# Reshaping a nanobody against a HEPN domain-containing protein

The target is a HEPN domain-containing protein from Bacillota.

Target sequence: MNPQAKEWLDQSEYDLDTAKSLYRTRRYIYAIFMCHLAIEKALKALVVEQTDKAPPKTHNLINLIKLGNAVLTDEQTKFVSRLSLAGVVTRYPGELKQAIDEYPRHVTREYLNRTKEVVKCLKHQIG

Starting nanobody, numbered sequentially rather than by an antibody scheme: EVQLVESGGGVVQPGGSLRLSCAASGFTLDSDIMSWVRQAPGKGPEWVSSIIDAGDLQLYADSVKGRFTISRDNSKNTLYLQMNSLRPEDTALYYCARDGGFFFFSLFSYSSQGTLVTVSS

The two are predicted to dock like this:
């Protein structure tokens, strides 16, 4: 495994642990944000492993899936798309209430569980 | 060169409909989050709607749910906003934006001129 790819994976695992802690303290939208970062860093690890180059400075998960030739199920790909779209409501003043209302405990738990599965899948593709 | 060009605005009575278009050139829409954002006179920008994944997933602000529909046609590289049951409070400059889908940051890669929608009696 490329040492830089291992570093991205270690940071991905750290972000996933952070997501779990935020879920337990009922900071659901921030837990989902950390799910995004965990998958982003796992995808960047895959890009590094395949190209032996630094990954692009992007937060676009769909683009990173393509660049890393990530092998995900259709269900996992749809989940990553939903996760990507979840971030939109947090970028505008006055949208926090909508974000809180749309990401209650049970939705956040689903996102956390699916993120764990995606990160595990990507980690196995790196070796 | 990357460009986004909006059209379809105009003056309409309450309860009316308009369809906005956003033609993209210099990039393809299929990998990006595309958004409609509006700005009413004297107010800051307000997010309206976003679309990702070749049109399969959409998200709407609470104020427009059930009235507005975002869509895209990847063969024409064009984003649309169908606005029904228009209200005076929908009066704003509407513009489209290309977005990387990242939390807590207002990261629009491209500015646009927008298209004006006026809803009045």

Every structure and outcome here is a computed prediction, with nothing measured at the bench.

## 1. F103M and F105D

What happens when the binder's third loop, CDR3, gives up two phenylalanines through F103M and F105D? The pair is predicted to impair binding. In the starting design, F103 lies against target I32, F33, H36, A86, G87 and T90, while F105 only grazes target R91. Methionine may cover that broad surface less well than a ring, but the candidate cannot be placed reliably enough to tell. The starting design remains the incumbent.

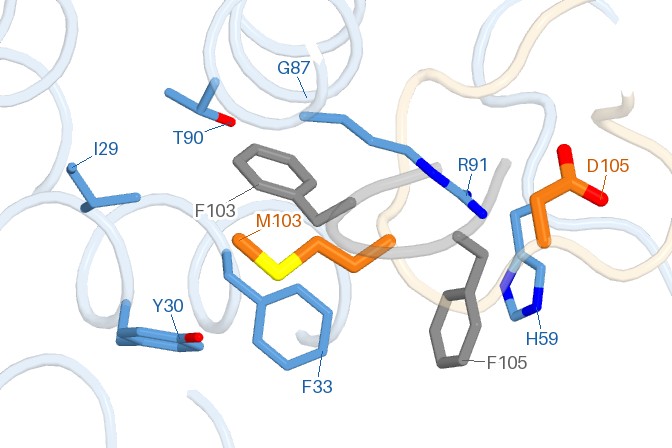
F103M and F105D appear near target F33, T90 and R91, with old side chains gray, new ones orange and target residues blue. Each close-up shows one of several predicted models, with close polar atoms joined by dashes; the description keeps to bonds found in a majority of the models.

## 2. D99W and G101L

How does CDR3 respond to the extra bulk of D99W and G101L? Predicted binding is severely impaired, and no dependable pose emerges. Tryptophan cannot keep the salt bridge from binder D99 to target R91, and leucine adds a side chain where glycine skims target H36, S84 and R91. Lost charge pairing, crowding or both could be responsible.

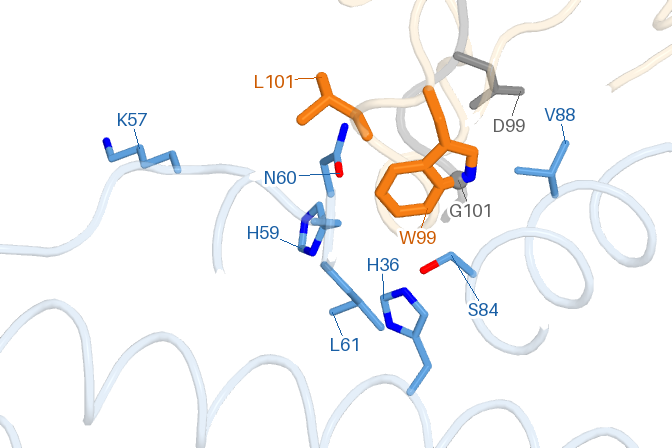
D99W and G101L are shown with target H36, H59, S84 and V88.

## 3. G101Y and F103Y

What about two tyrosines in that loop, G101Y and F103Y? They are predicted to impair binding greatly, leaving the binder's placement uncertain. Position 103 gains only a hydroxyl, though in largely nonpolar surroundings. Position 101 trades glycine's flexibility for a large ring close to the target, which seems the harsher change, but neither is tested alone.

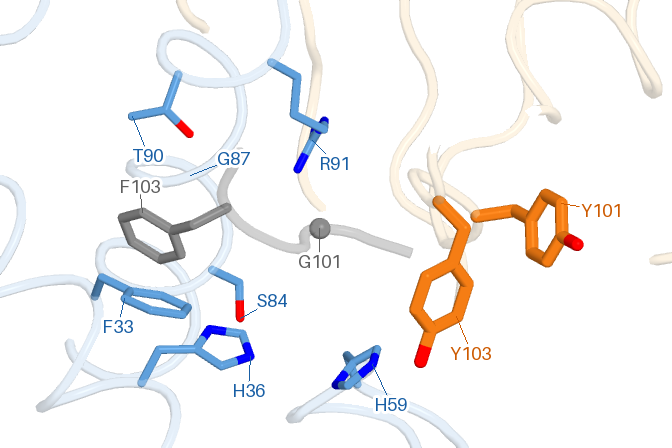
G101Y and F103Y are laid onto the incumbent's pose beside target F33, H36, S84 and R91.

## 4. D53P and A54F

Moving to CDR2, what do D53P and A54F do? Together they sharply impair predicted binding. Neither original residue has a steady hold on the target, and the candidate has no trustworthy pose, so contacts do not explain the result. One possibility is that proline, which restricts the backbone, bends this version of the loop unfavorably.

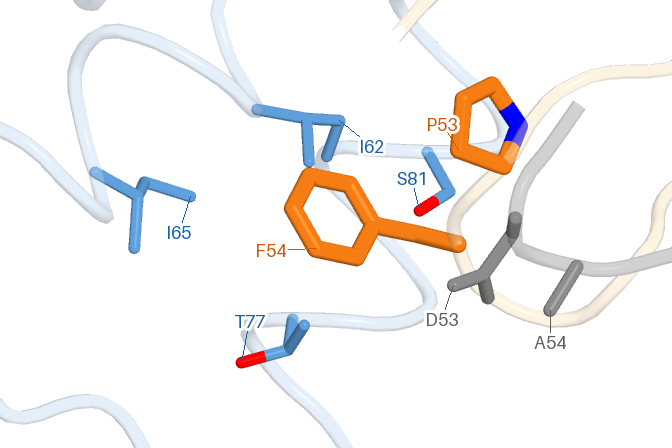
D53P and A54F are overlaid on the incumbent's pose near target I62, T77 and S81.

## 5. L57D and S106N

Where do L57D in CDR2 and S106N in CDR3 take the design? They are predicted to improve binding, and this candidate becomes the incumbent. Binder L57 rested on target S81 and R82; aspartate keeps only R82, whose positive charge may suit it, although no salt bridge appears. Binder N106 preserves serine's hydrogen bond to the backbone of target R91 and also packs against that residue.

Elsewhere, binder S31 now touches target I62, and binder D99 hydrogen-bonds to target Y92. The gain cannot be assigned to either replacement alone.

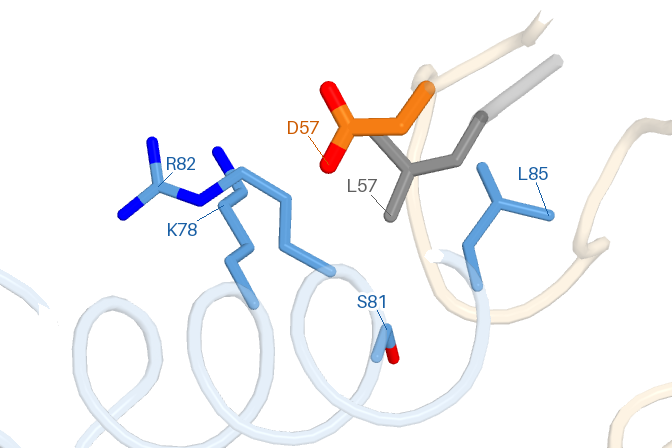
L57D is shown among target K78, S81, R82 and L85.

## 6. S31I, D99I, G101I and F102N

What follows from S31I in CDR1, combined with D99I, G101I and F102N in CDR3? The set is predicted to impair binding heavily, with no clear docking arrangement. Isoleucine cannot reproduce the hydrogen bond from binder S31 to target N63, or the links from binder D99 to target R91 and Y92. It may also strain position 101, whose backbone bonds to R91. Meanwhile, asparagine removes a ring from target F33, H36, L37 and H59, so several mismatches plausibly add up.

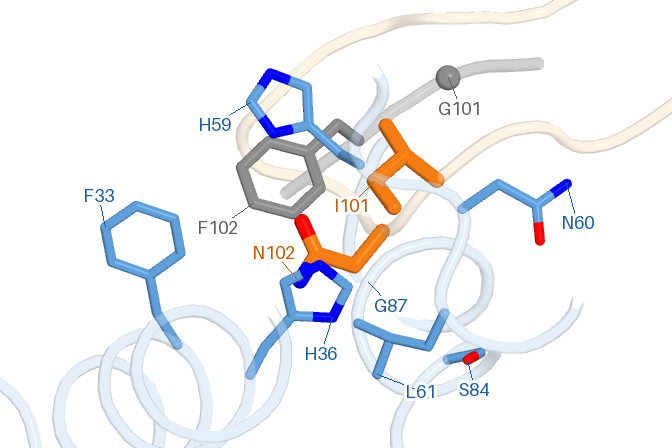
G101I and F102N are drawn with target F33, H36, H59 and S84.

## 7. S31D and D57R

Suppose the binder's charges are rearranged by S31D and D57R: what then? Modelled binding is strongly impaired, and the pose is unresolved. Binder S31 had met target N60, I62 and N63, while D57 lay against target R82. Putting arginine beside arginine suggests charge repulsion, though this pair cannot separate that from the change at position 31.

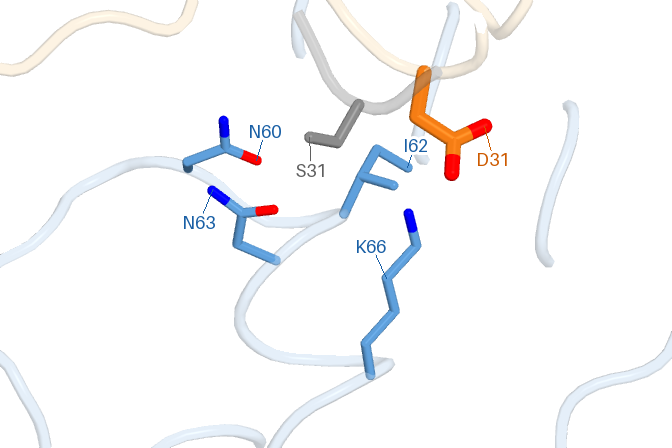
S31D is superimposed on the incumbent's pose next to target N60, I62, N63 and K66.

## 8. G55D and F102I

How does the binder fare with G55D in CDR2 and F102I in CDR3? These replacements are predicted to impair binding by a wide margin, and no reliable complex results. Isoleucine is hydrophobic, but lacks the flat face that binder F102 presents to target F33, H36, L37 and H59. Binder G55 hardly reaches target S81, yet glycine could matter for the turn of its loop.

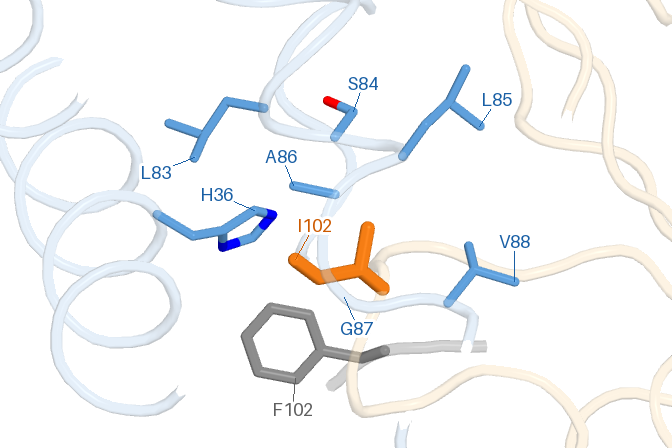
F102I is shown with target H36, S84, G87 and V88.

## 9. D30S, S31D, D57R and F108Y

Does the picture change when D30S and F108Y join S31D and D57R? Again predicted binding is badly impaired, without a settled pose. Serine gives up the salt bridge from binder D30 to target K66, whereas binder F108 has no consistent contact to lose. Repulsion between binder R57 and target R82 remains a plausible cause shared with candidate 7.

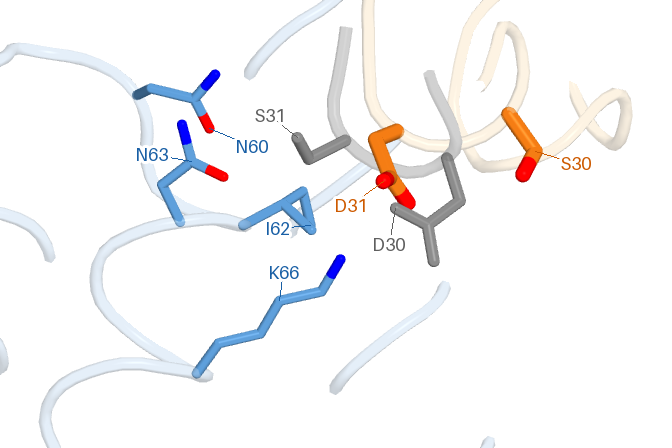
D30S and S31D are laid onto the incumbent's pose by target N60, N63 and K66.

## 10. I52D, D53H, A54F and D57S

What comes of rebuilding CDR2 with I52D, D53H, A54F and D57S? The combination is predicted to improve binding greatly, and all four pass into the new incumbent.

Binder D52 keeps isoleucine's packing against target S81 and L85 and adds a hydrogen bond to S81. Binder H53, replacing an unengaged aspartate, leans on target I62 and S81 and bonds to S81 through both backbone and side chain. Where alanine reached only target I62, F54 also covers T77, K78 and S81. Binder S57 stays against target R82, so that contact needs no negative charge.

The unchanged binder D56 gains packing and a salt bridge with target K78. In exchange, binder S31 loses target I62 and N63, and binder I33 loses target V88. The richer network around S81 probably outweighs those losses. A54F also appeared in candidate 4, a reminder that a group's result is no verdict on each member.

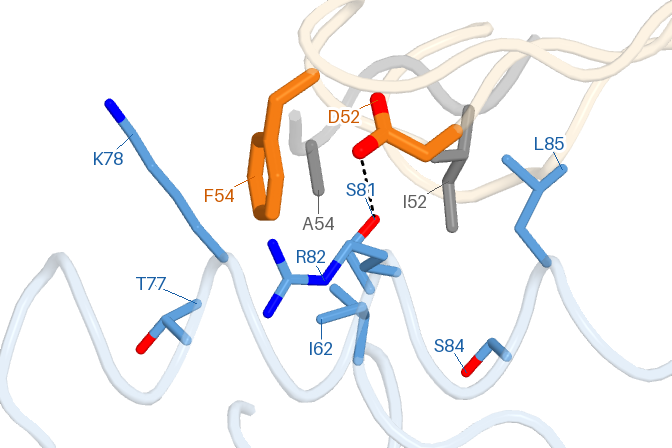
I52D and A54F are shown against target I62, T77, K78, S81 and L85.

## 11. D32S and D52H

What is the effect of exchanging two binder aspartates through D32S and D52H? It is predicted to impair binding drastically, and the candidate finds no convincing placement. Binder D32 only brushes target N60, but D52 bonds to target S81 and nestles against L85. The larger histidine may disturb that fit, although a role for D32 in shaping CDR1 cannot be excluded.

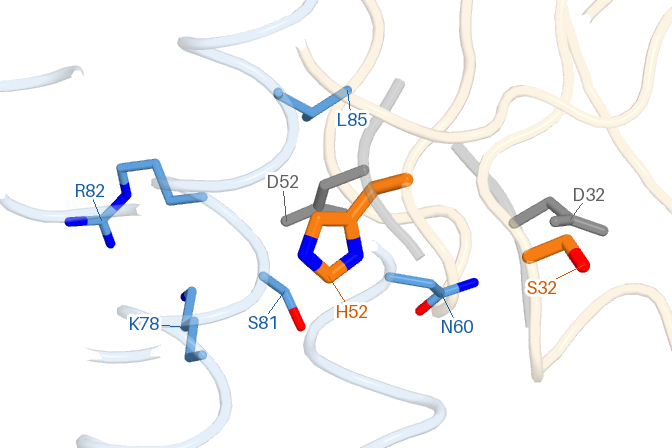
D32S and D52H appear with target N60, S81, R82 and L85.

## 12. F104I and F105E

Back in CDR3, how do F104I and F105E turn out? They are predicted to improve binding, and the incumbent takes on both. Binder F104 had packed against target Y30, F33 and T90, with a backbone hydrogen bond to T90; isoleucine merely skirts target R91. Position 105 goes the other way, from a glancing touch on R91 to a glutamate that lies against target H59 and bonds to its backbone.

A gain despite so much lost packing suggests that the loop settles differently. Indeed, binder F102 and F103 have by now roughly traded their starting sites: F102 covers target I29, I32, F33, H36, A86, G87 and T90, while F103 meets target F33, H36, L37 and H59.

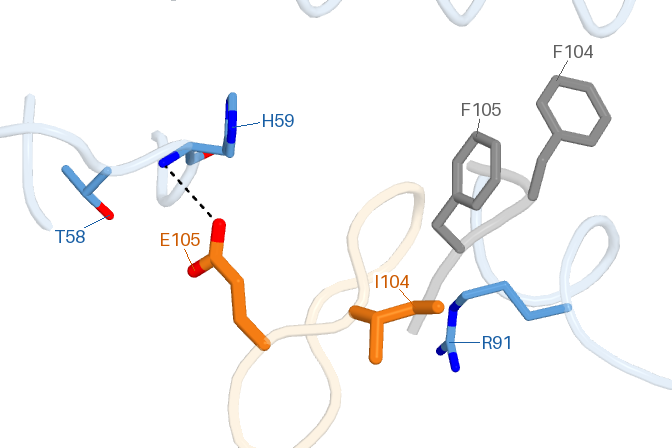
F104I and F105E are shown near target T58, H59 and R91, with the old binder laid onto the new pose.

## 13. D30S, H53P, F102G and L107Y

What if all three loops change, through D30S, H53P, F102G and L107Y? Computed binding is impaired. Binder S30 makes a hydrogen bond to target K66 in place of a salt bridge, and P53 retains packing on target I62 and S81 but drops the bonds to S81. G102 exchanges extensive ring packing for a backbone bond to target R91, while position 107 stays disengaged. Binder D56 also loses target K78. New contacts, including a backbone bond from binder F54 to S81, may soften the damage.

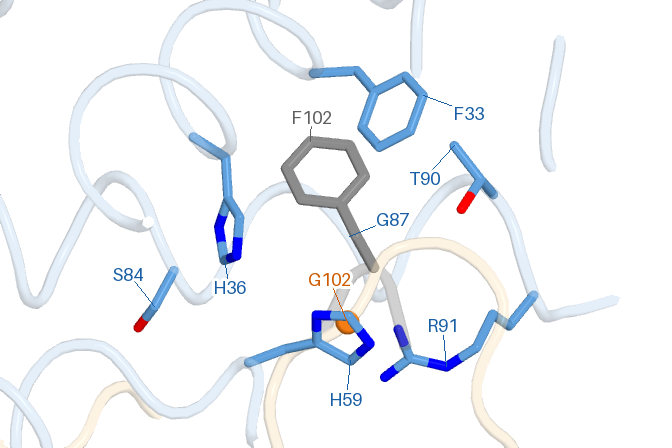
F102G is drawn beside target F33, H36, G87, T90 and R91.

## 14. S50I, F54G, L59F and F103S

How does redistributing the binder's bulk with S50I, F54G, L59F and F103S play out? It is predicted to impair binding severely. Binder I50 adds target L85 to serine's contact with V88, and F59 shifts from target L85 to V89 while keeping E102. However, G54 scarcely reaches target S81, S103 only grazes target H59 and R91, and binder D56 loses its salt bridge. The added bulk apparently cannot make up for two missing rings.

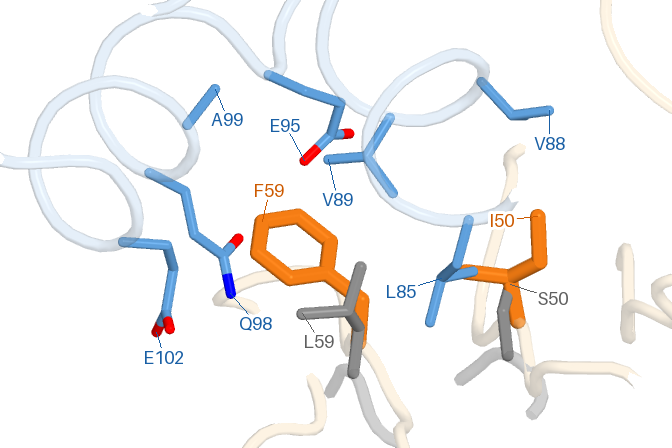
S50I and L59F are shown with target L85, V88, V89 and E102.

## 15. S50N, S57T, G101D and F103L

And what of S50N, S57T, G101D and F103L? They greatly impair predicted binding. Binder position 50 moves from target V88 to L85, and T57 touches L85 as well as R82. D101 bonds to target T58, where glycine's backbone had bonded to R91. Leucine holds none of F103's contacts, suggesting that hydrophobicity alone is insufficient there. The bond from binder D52 to target S81 also disappears, so the cause may be spread across loops.

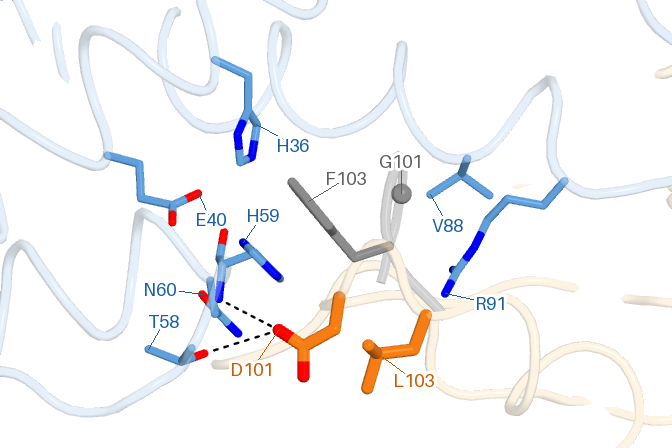
G101D and F103L appear among target H36, T58, H59 and R91.

## 16. D52Q and F102N

How do two amide side chains, from D52Q and F102N, suit the binder? They are predicted to impair binding substantially. Glutamine preserves aspartate's contacts with target S81 and L85. Asparagine abandons the surface around target I32, F33 and A86, instead touching H59 and making a backbone bond to R91, while binder G101 and F103 shift partners. The contacts point toward the lost ring, although the pairing prevents proof.

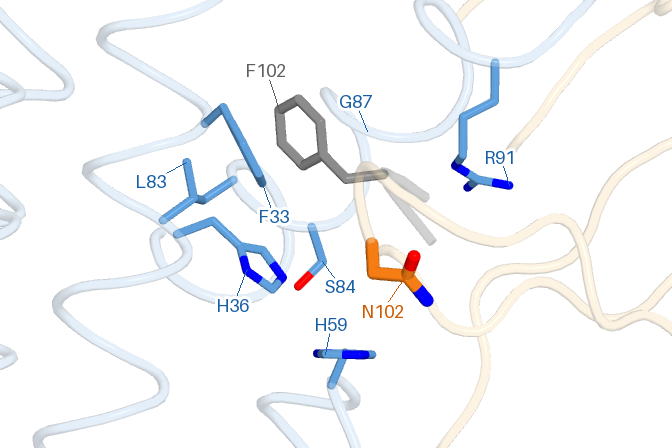
F102N is shown near target F33, H36, H59 and R91.

## 17. D30E and S31D

What does a more acidic CDR1, with D30E and S31D, bring? Predicted binding is essentially unchanged, and the incumbent stays. Binder E30 loses the salt bridge to target K66, but D31 picks one up, replacing serine's hydrogen bonds to target N63 and K66. Its backbone bond to target N60 survives. K66 seems able to take its acidic partner from either position, which casts further suspicion on D57R in candidates 7 and 9, albeit in a different background.

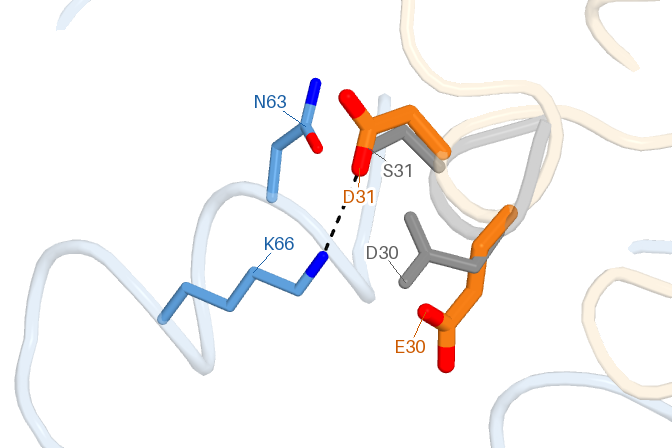
D30E and S31D are drawn with target N63 and K66.

## 18. S31T and S57T

Does adding a methyl group to two binder serines, through S31T and S57T, matter? Binding is predicted to stay about level, so neither is kept. T31 retains the backbone bond to target N60 but trades hydrogen bonds with N63 and K66 for packing on N63. T57 keeps target R82 and adds L85. These small changes may cancel, or each may matter little.

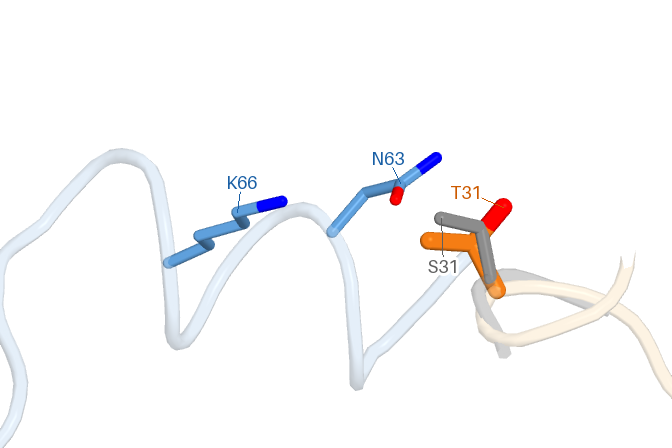
S31T is shown beside target N63 and K66.

## What this target wants from a binder

The best design overall is candidate 12, predicted to bind far better than the start. It carries I52D, D53H, A54F, L57S (by way of aspartate), F104I, F105E and S106N.

Final sequence: EVQLVESGGGVVQPGGSLRLSCAASGFTLDSDIMSWVRQAPGKGPEWVSSIDHFGDSQLYADSVKGRFTISRDNSKNTLYLQMNSLRPEDTALYYCARDGGFFIENLFSYSSQGTLVTVSS

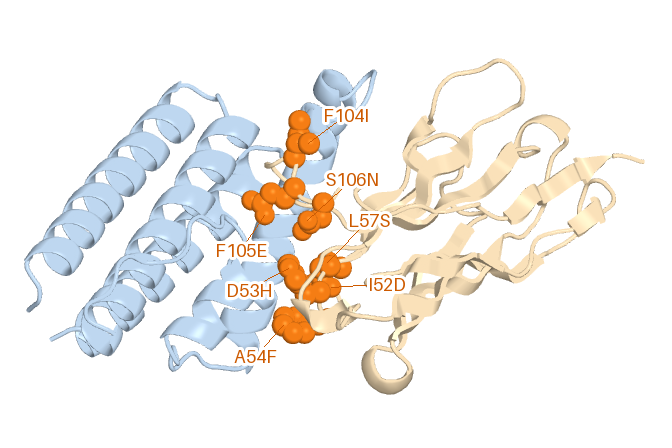
The whole final complex shows the target in pale blue and the binder in pale orange, with side chains that differ from the start as orange spheres.

In CDR3, the predictions favor phenylalanines at 102 and 103, covering the surface around target F33 and H36. Alongside them, binder D99 and the backbone of G101 hold target R91, and binder E105 reaches target H59.

In CDR2, they favor hydrogen-bonding D52 and H53 around target S81, an aromatic residue at 54 spanning target I62 and K78, and a small polar residue at 57. Binder I33, W47, S50 and L59 supply packing across target L85, V88 and Y92. Complementary charges complete the interface: an acid at binder 30 or 31 for target K66, binder D56 for target K78, and binder K65 for target E102.

The predictions argue against stripping the rings from binder 54, 102 or 103, enlarging G101, making position 99 hydrophobic, putting proline at 53, or facing target R82 with arginine. Because every candidate changes several residues, each of these preferences remains an inference.